Changes to a nanobody directed against a DUF5675 domain-containing protein

The target was a DUF5675 domain-containing protein, with this sequence: MIRDEIHSGCILSTLTVKGATFQILERPWLDNRPKVSCIPAGVYEATFLERSSSGKYKNVYWLQDVPDRTGILIHNGNIVTHTQGCLLIGDRRGWLSGKPAVLNSRSALHVFTELLNREPLRLTIQGEH

The starting nanobody, numbered sequentially like the target, was: QVQLQESGGGLVQAGGSLRLSCAGSGRTFSIKTMAWFRQAPGKEREFVSSIGLSSLRTVYRDSVKGRFTIARDNAANAVYLQMNSLKPEDTAVYYCAADVAGDPDDYWGQGTQVTVSS

Here is the predicted structure of the unmutated complex.
Amino acid sequence: MIRDEIHSGCILSTLTVKGATFQILERPWLDNRPKVSCIPAGVYEATFLERSSSGKYKNVYWLQDVPDRTGILIHNGNIVTHTQGCLLIGDRRGWLSGKPAVLNSRSALHVFTELLNREPLRLTIQGEH
Amino acid sequence: QVQLQESGGGLVQAGGSLRLSCAGSGRTFSIKTMAWFRQAPGKEREFVSSIGLSSLRTVYRDSVKGRFTIARDNAANAVYLQMNSLKPEDTAVYYCAADVAGDPDDYWGQGTQVTVSS
Repeated sequence: MIRDEIHSGCILSTLTVKGATFQILERPWLDNRPKVSCIPAGVYEATFLERSSSGKYKNVYWLQDVPDRTGILIHNGNIVTHTQGCLLIGDRRGWLSGKPAVLNSRSALHVFTELLNREPLRLTIQGEH
Repeated sequence: QVQLQESGGGLVQAGGSLRLSCAGSGRTFSIKTMAWFRQAPGKEREFVSSIGLSSLRTVYRDSVKGRFTIARDNAANAVYLQMNSLKPEDTAVYYCAADVAGDPDDYWGQGTQVTVSS
């Protein structure tokens, strides 16, 4: 995953896995502040999560051992207000209501989880810290 | 499950001090990070400070550095926010939040009002 489009209000990234390409939207870097910052660059293990304890998240990937953070998921959503530091997945970049966005997020998440066969993955995040 | 309770809010003159406390109950040994946020009327909720409960690493928004101090209470289930040199722009409802290990859901307190008069 390469953070390659930096805005004052969000980050867009290219994610390549098993020859497929996805687009990721994150919050900007704000010193790893809980709920408002993207996470540090680095290598993370992620596991498939069928359902969160509250039921809010279903069929998502859950990043492990993020420094001073918990609950960092790869899940559906389109714009920065849909995340508190999670990775929003889409199949292409665009604009919604004048904000940078990832599009077709539900479909992209489904394709992503099926491509990985719900197996654990190792995610390398590069750029912007 | 984790529940959070803020305390210590109130009315204070500009230049004064307050100490906020956030007490956790339930599975508190699972809390990895605790943070303070604030929200003034008509404004978005904003980050104030955070502390990693194992790492003890602290983070502050720039406007409160040198005035506010976040620390872990040695009683193990609480953090406090010491707010010194208070300004009218610090007036807000202050919320405590927790990141809990093994739980991707968010945990928030109900908030405590801080009012700084000129």

None of these binders was made or assayed, and all structures and outcomes are computed predictions.

Trial 1 introduced A101Y in CDR3, and the modelled interface improved. Both alanine and tyrosine only grazed target Thr70, so the contacts did not explain the gain. Tyr101 was carried forward into the reference, the best design so far and the basis for each subsequent trial.

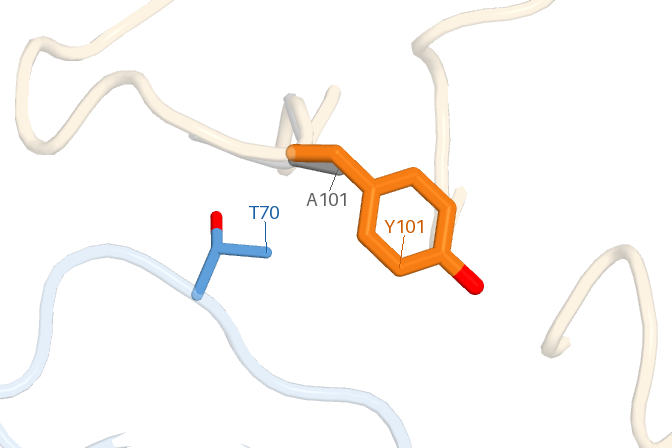
A101Y near target Thr70, with the old side chain gray, the new one orange and target residues blue. Only one of the repeated predictions is pictured each time, with dashes for its possible hydrogen bonds; the text counts only contacts that most of the models share.

Trial 2 made the CDR3 change D106L, and predicted affinity fell sharply. Asp106 had formed a salt bridge with target Lys35, whereas the leucine variant could not be placed reliably on the target. Removing a negative charge beside this lysine was a plausible cause. The reference kept Asp106.

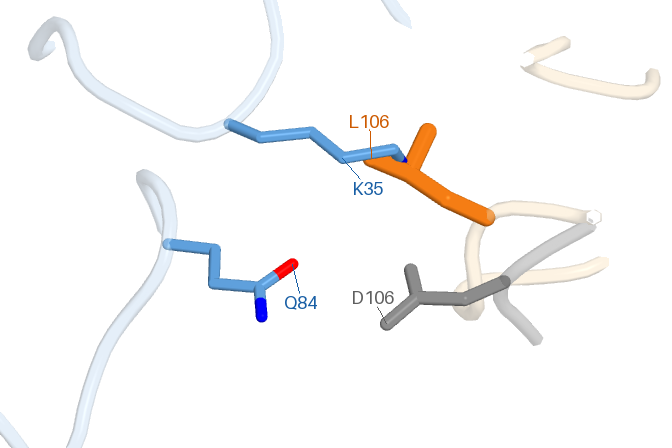
D106L overlaid on the earlier pose, with target Lys35 and Gln84.

With S55G/Y101F in trial 3, the modelled interface deteriorated. Ser55 in CDR2 had hydrogen-bonded to target Asp68, but glycine made no lasting contact. Phe101, like the tyrosine, only brushed target Thr70. Elsewhere, binder Arg57 and Pro104 gained contacts with target Asp68 and Gly71, respectively, while binder Ala35 lost touch with target Pro34 and binder Asp99 lost its hydrogen bond to the target Thr70 backbone. The two effects could not be separated here, and neither change was kept.

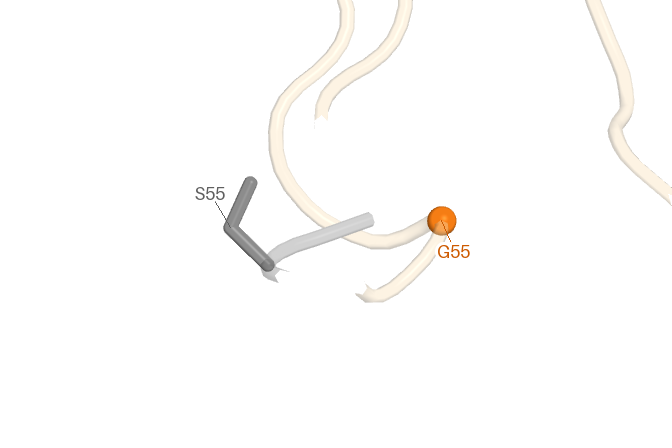
S55G with the previous binder overlaid on the new pose and no target residue near enough to be drawn.

Trial 4 tested K32R in CDR1. Predicted affinity dropped steeply. Lys32 had hydrogen-bonded to the backbone of target Val66 and Arg69 while lying against Asp68 and Thr70, and the arginine variant had no dependable binding pose. Because the charge was preserved, the result suggested that this loop suited the compact ammonium group of lysine better than a broad, flat guanidinium group. Lys32 stayed.

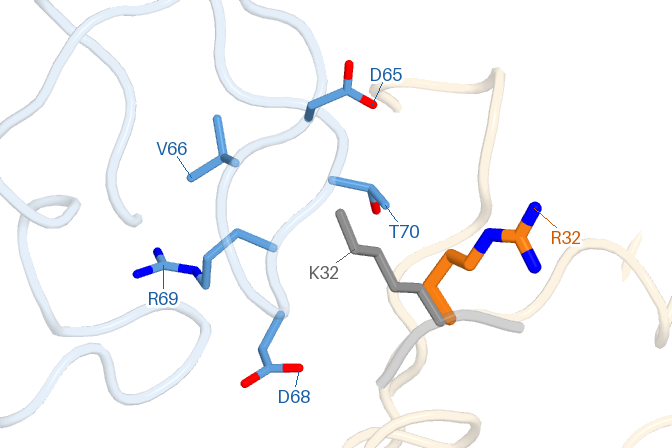
K32R among target Asp65, Val66, Asp68, Arg69 and Thr70.

In trial 5, S55G was made alone, and the modelled interface deteriorated severely. The change removed the hydroxyl that bonded to target Asp68, and the position of the binder became uncertain. Loss of that bond, perhaps with added flexibility in CDR2, may have been responsible. The contacts did not show why the same change had cost less alongside Y101F. Ser55 was retained.

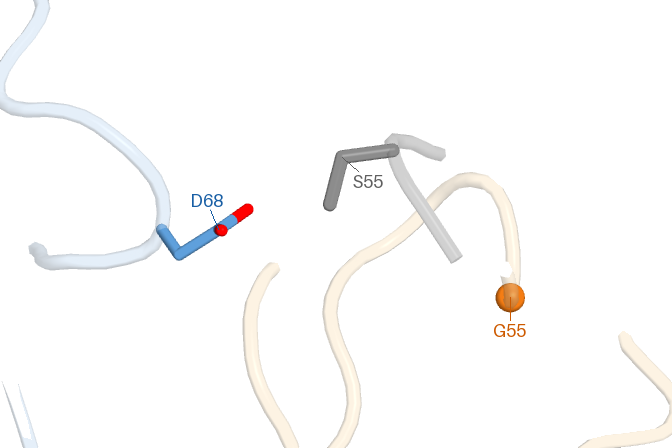
S55G overlaid on the earlier pose, with target Asp68.

Trial 6 combined V59D/D99N, and predicted affinity fell a long way. In the reference, Val59 of CDR2 rested against target Arg33, and Asp99 of CDR3 formed a salt bridge with target Lys35, touched Thr70 and hydrogen-bonded to its backbone. No reliable complex emerged for the variant. Either losing the nonpolar contact or neutralizing the acid could have contributed, and both changes were discarded.

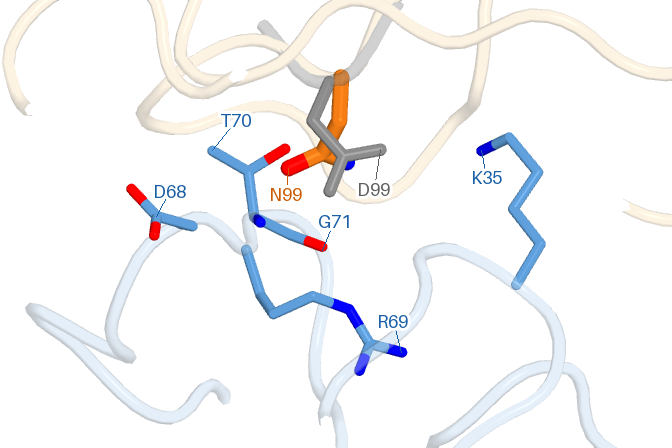
D99N overlaid on the earlier pose, with target Lys35, Asp68, Arg69, Thr70 and Gly71.

The pair A35E/D103S followed in trial 7, and the modelled interface improved. At binder position 35 in CDR1, glutamate preserved alanine's contact with target Pro34 and added a salt bridge to target Lys35. In CDR3, Ser103 gave up the aspartate's hydrogen bond to target Ser53 and only skimmed Trp62, Thr70 and Gly71. Binder Asp106 gained packing against target Lys35, while binder Asp99 lost its bond to the target Thr70 backbone and binder Asp105 its packing against target Ser54. The new salt bridge was a plausible benefit, although neither change was tested alone. Both entered the reference.

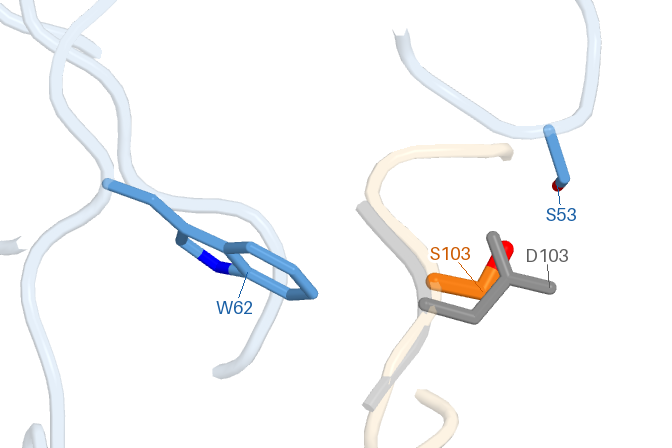
D103S beside target Ser53 and Trp62.

Trial 8 applied K32R to this updated reference, and predicted affinity fell heavily. Lys32 had still bonded to the backbone of target Val66 and Arg69 and had lain against residues 68 to 70. With arginine, the binding pose was again unresolved. The same result in two backgrounds strengthened the inference that positive charge alone was insufficient, and lysine was kept.

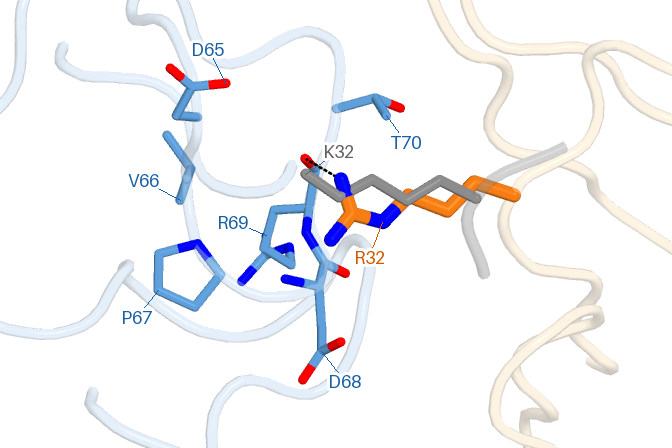
K32R beside the target segment from Asp65 to Thr70.

When trial 9 lengthened a CDR3 acid through D99E, predicted affinity rose. Asp99 had formed a salt bridge with target Lys35 and touched Thr70. Glu99 kept both interactions, added packing against target Pro34 and Arg69, and restored the hydrogen bond to the Thr70 backbone, although binder Asp106 lost its packing against target Lys35. The extra methylene probably let the carboxylate engage both target loops at once. Glu99 joined the reference.

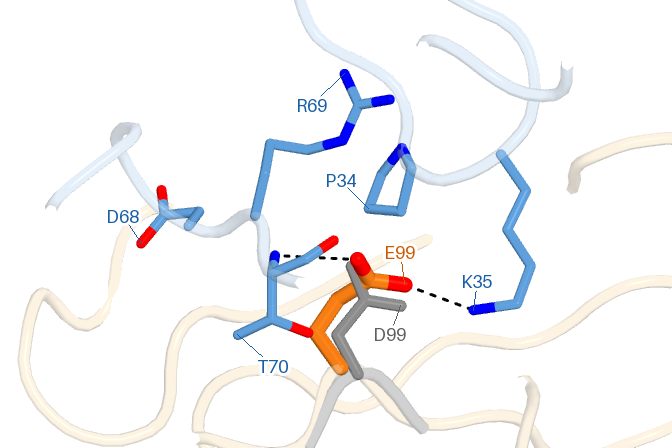
D99E with target Pro34, Lys35, Asp68, Arg69 and Thr70.

Trial 10 introduced K32V, and the modelled interface deteriorated. Valine still lay against target Asp68 and Thr70, but it lost the packing against Arg69 and the hydrogen bonds to the Val66 and Arg69 backbone. A short nonpolar side chain apparently supplied some of lysine's surface contact without its polar anchoring. The change was dropped.

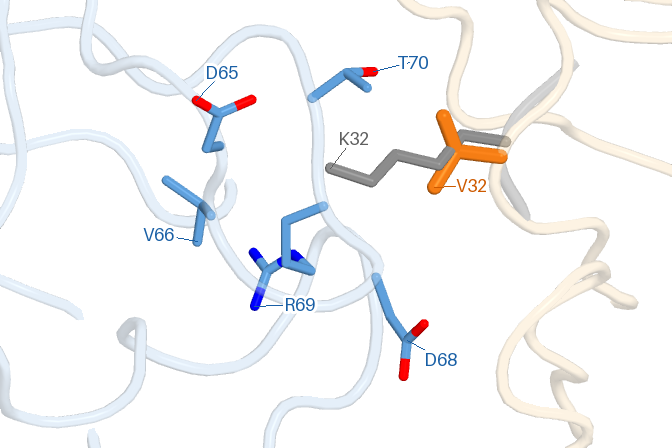
K32V among target Asp65, Val66, Asp68, Arg69 and Thr70.

Trial 11 paired S50Y/V100R, and predicted affinity fell. Ser50 in CDR2 had touched only target Pro34, whereas tyrosine also reached Arg33 and Asp68 and hydrogen-bonded to the latter. Arg100 in CDR3 merely kept the bond that valine's backbone had made to target Thr70. Meanwhile, framework Phe47 lost contact with target Pro34, and the backbone of binder Ala98 lost its bond to target Lys35. The larger side chains may have disturbed these neighbouring interactions, but neither could be singled out. The reference was unchanged.

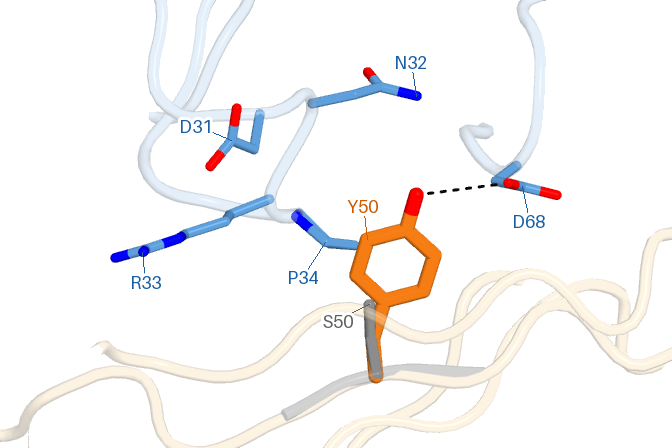
S50Y with target Asp31, Asn32, Arg33, Pro34 and Asp68.

After S103T in trial 12, predicted affinity was essentially unchanged. Serine had made only glancing contact with target Trp62, Thr70 and Gly71, and threonine added an equally light touch on Ser53. There seemed to be room for the extra methyl group but little for it to gain, so Ser103 remained.

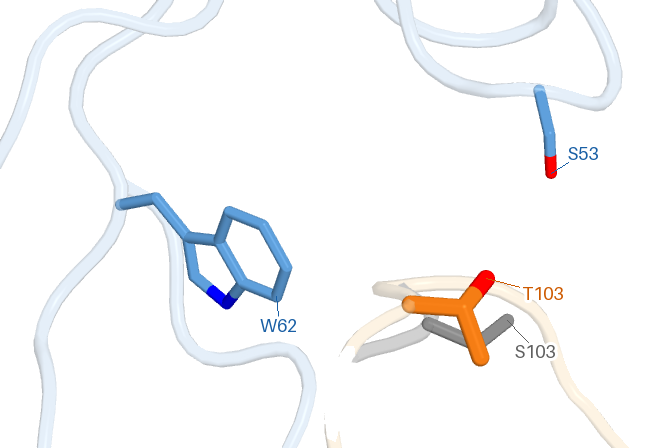
S103T beside target Ser53 and Trp62.

Trial 13 made the adjacent CDR3 change P104T, and the modelled interface improved. Proline had sat against target Ser52, Trp62 and Leu73. Threonine lost the Ser52 contact but kept the two hydrophobic partners, and a new hydrogen bond joined the backbones of binder Ser103 and target Gly71. Removing the proline ring may have freed the loop to make this bond. Thr104 was adopted into the reference.

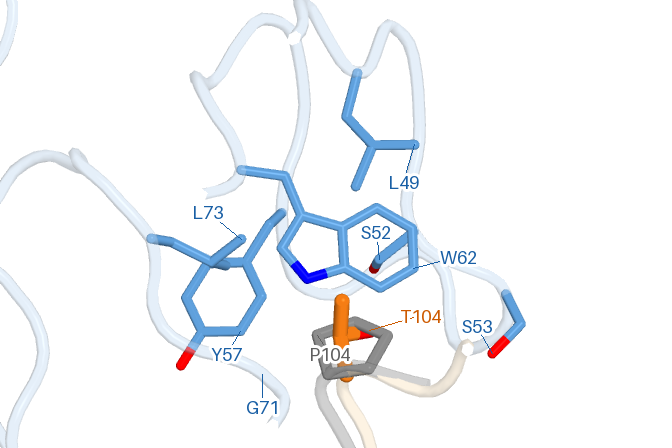
P104T with target Leu49, Ser52, Ser53, Tyr57, Trp62, Gly71 and Leu73.

For K32G/E99T, in trial 14, the modelled interface deteriorated greatly. The changes removed the lysine that bonded to the backbone of target Val66 and Arg69, together with the glutamate that linked target Lys35 and Thr70. The variant had no well-defined placement. Neither short replacement was likely to reach the original partners, although their separate costs were unknown. Both were rejected.

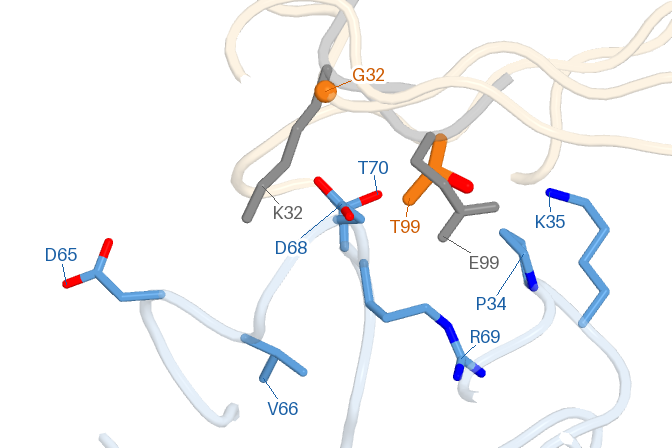
K32G/E99T overlaid on the earlier pose, with target Pro34, Lys35, Asp65, Val66, Asp68, Arg69 and Thr70.

Trial 15 tested S103W, and predicted affinity fell. Tryptophan lay against target Ser53, but the backbone hydrogen bond from binder position 103 to target Gly71 disappeared. Binder Thr104 gained hydrogen bonds with target Ser53 as binder Asp105 lost its own, and binder Lys32 regained packing against target Arg69. The bulky ring appeared to shift CDR3 toward Ser53 at the expense of the Gly71 pairing. Serine was kept.

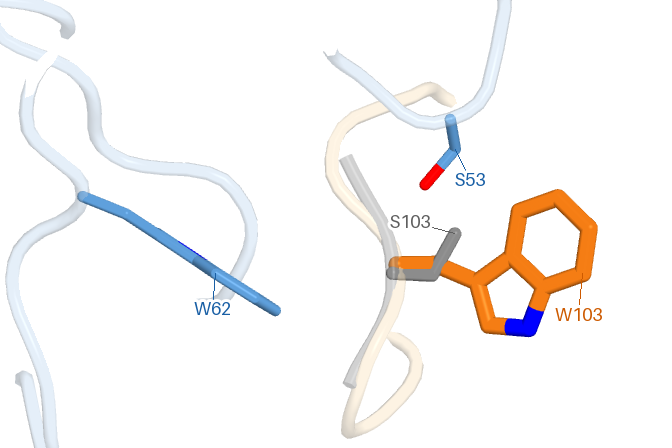
S103W beside target Ser53 and Trp62.

Trial 16 combined K32H/R57F, and predicted affinity fell substantially. Lys32 had anchored the backbone of target Val66 and Arg69, and binder Arg57 in CDR2 had formed a salt bridge with target Asp68. The variant's orientation on the target was uncertain. Losing two positive side chains around this aspartate was a likely cause, but the trial did not apportion the effect. Neither change was carried forward.

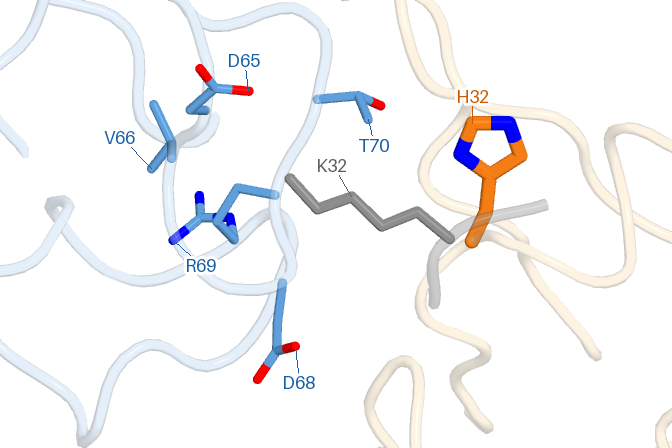
K32H overlaid on the earlier pose, with target Asp65, Val66, Asp68, Arg69 and Thr70.

With E35W/Y101Q in trial 17, the modelled interface deteriorated markedly. Binder Glu35 had touched target Pro34 and formed a salt bridge with target Lys35, while binder Tyr101 had only grazed target Thr70. No trustworthy pose was obtained for the variant. Tryptophan removed a charge and may have crowded the site, but loss of the previously beneficial tyrosine could also have mattered. The reference stood.

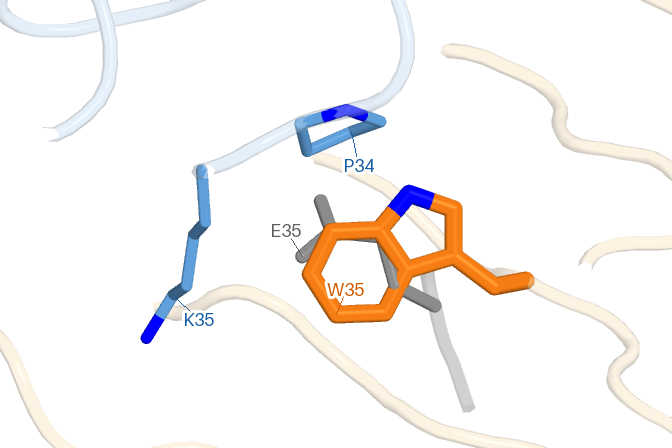
E35W beside target Pro34 and Lys35.

The best design overall was the one from trial 13, carrying A35E/D99E/A101Y/D103S/P104T. Its interface was modelled with confidence, and its predicted affinity was far above that of the starting nanobody.

Its sequence was: QVQLQESGGGLVQAGGSLRLSCAGSGRTFSIKTMEWFRQAPGKEREFVSSIGLSSLRTVYRDSVKGRFTIARDNAANAVYLQMNSLKPEDTAVYYCAAEVYGSTDDYWGQGTQVTVSS

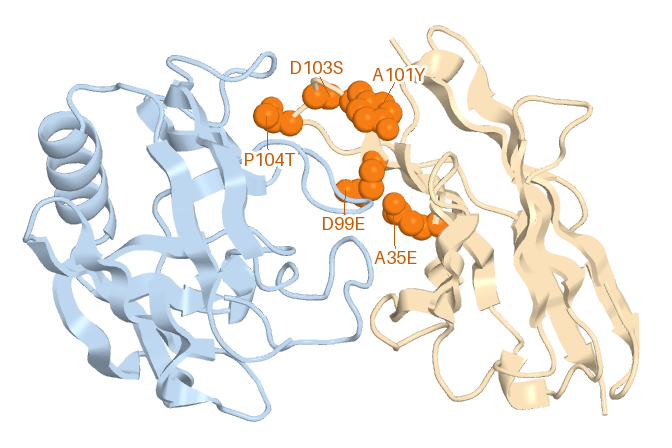
The whole final complex, with the target pale blue, the binder pale orange and side chains differing from the start as orange spheres.

Overall, the predictions favored a binder that engaged three parts of the target. Around target Pro34 and Lys35, they favored acids: binder Glu99, which reached further than aspartate, and binder Glu35, whose benefit was seen only together with D103S. Framework Phe37, Phe47 and Trp108 provided aromatic packing around target residues 33 to 35. Binder Asp106 was also preferred over leucine, although in the final model it hydrogen-bonded to target Gln84.

Along target Val66 to Thr70, the predictions favored lysine at binder position 32 for bonding to the backbone, with the Ser55 hydroxyl and the Arg57 charge meeting target Asp68. Near target Trp62, Gly71 and Leu73, they favored a small residue at binder position 103 and threonine over proline at 104. Tyrosine was preferred to alanine at binder position 101 for reasons the contacts did not reveal. The predictions argued against replacing Lys32, even with arginine, and against glycine at binder position 55, tryptophan at 103, or removing the acids near target Lys35.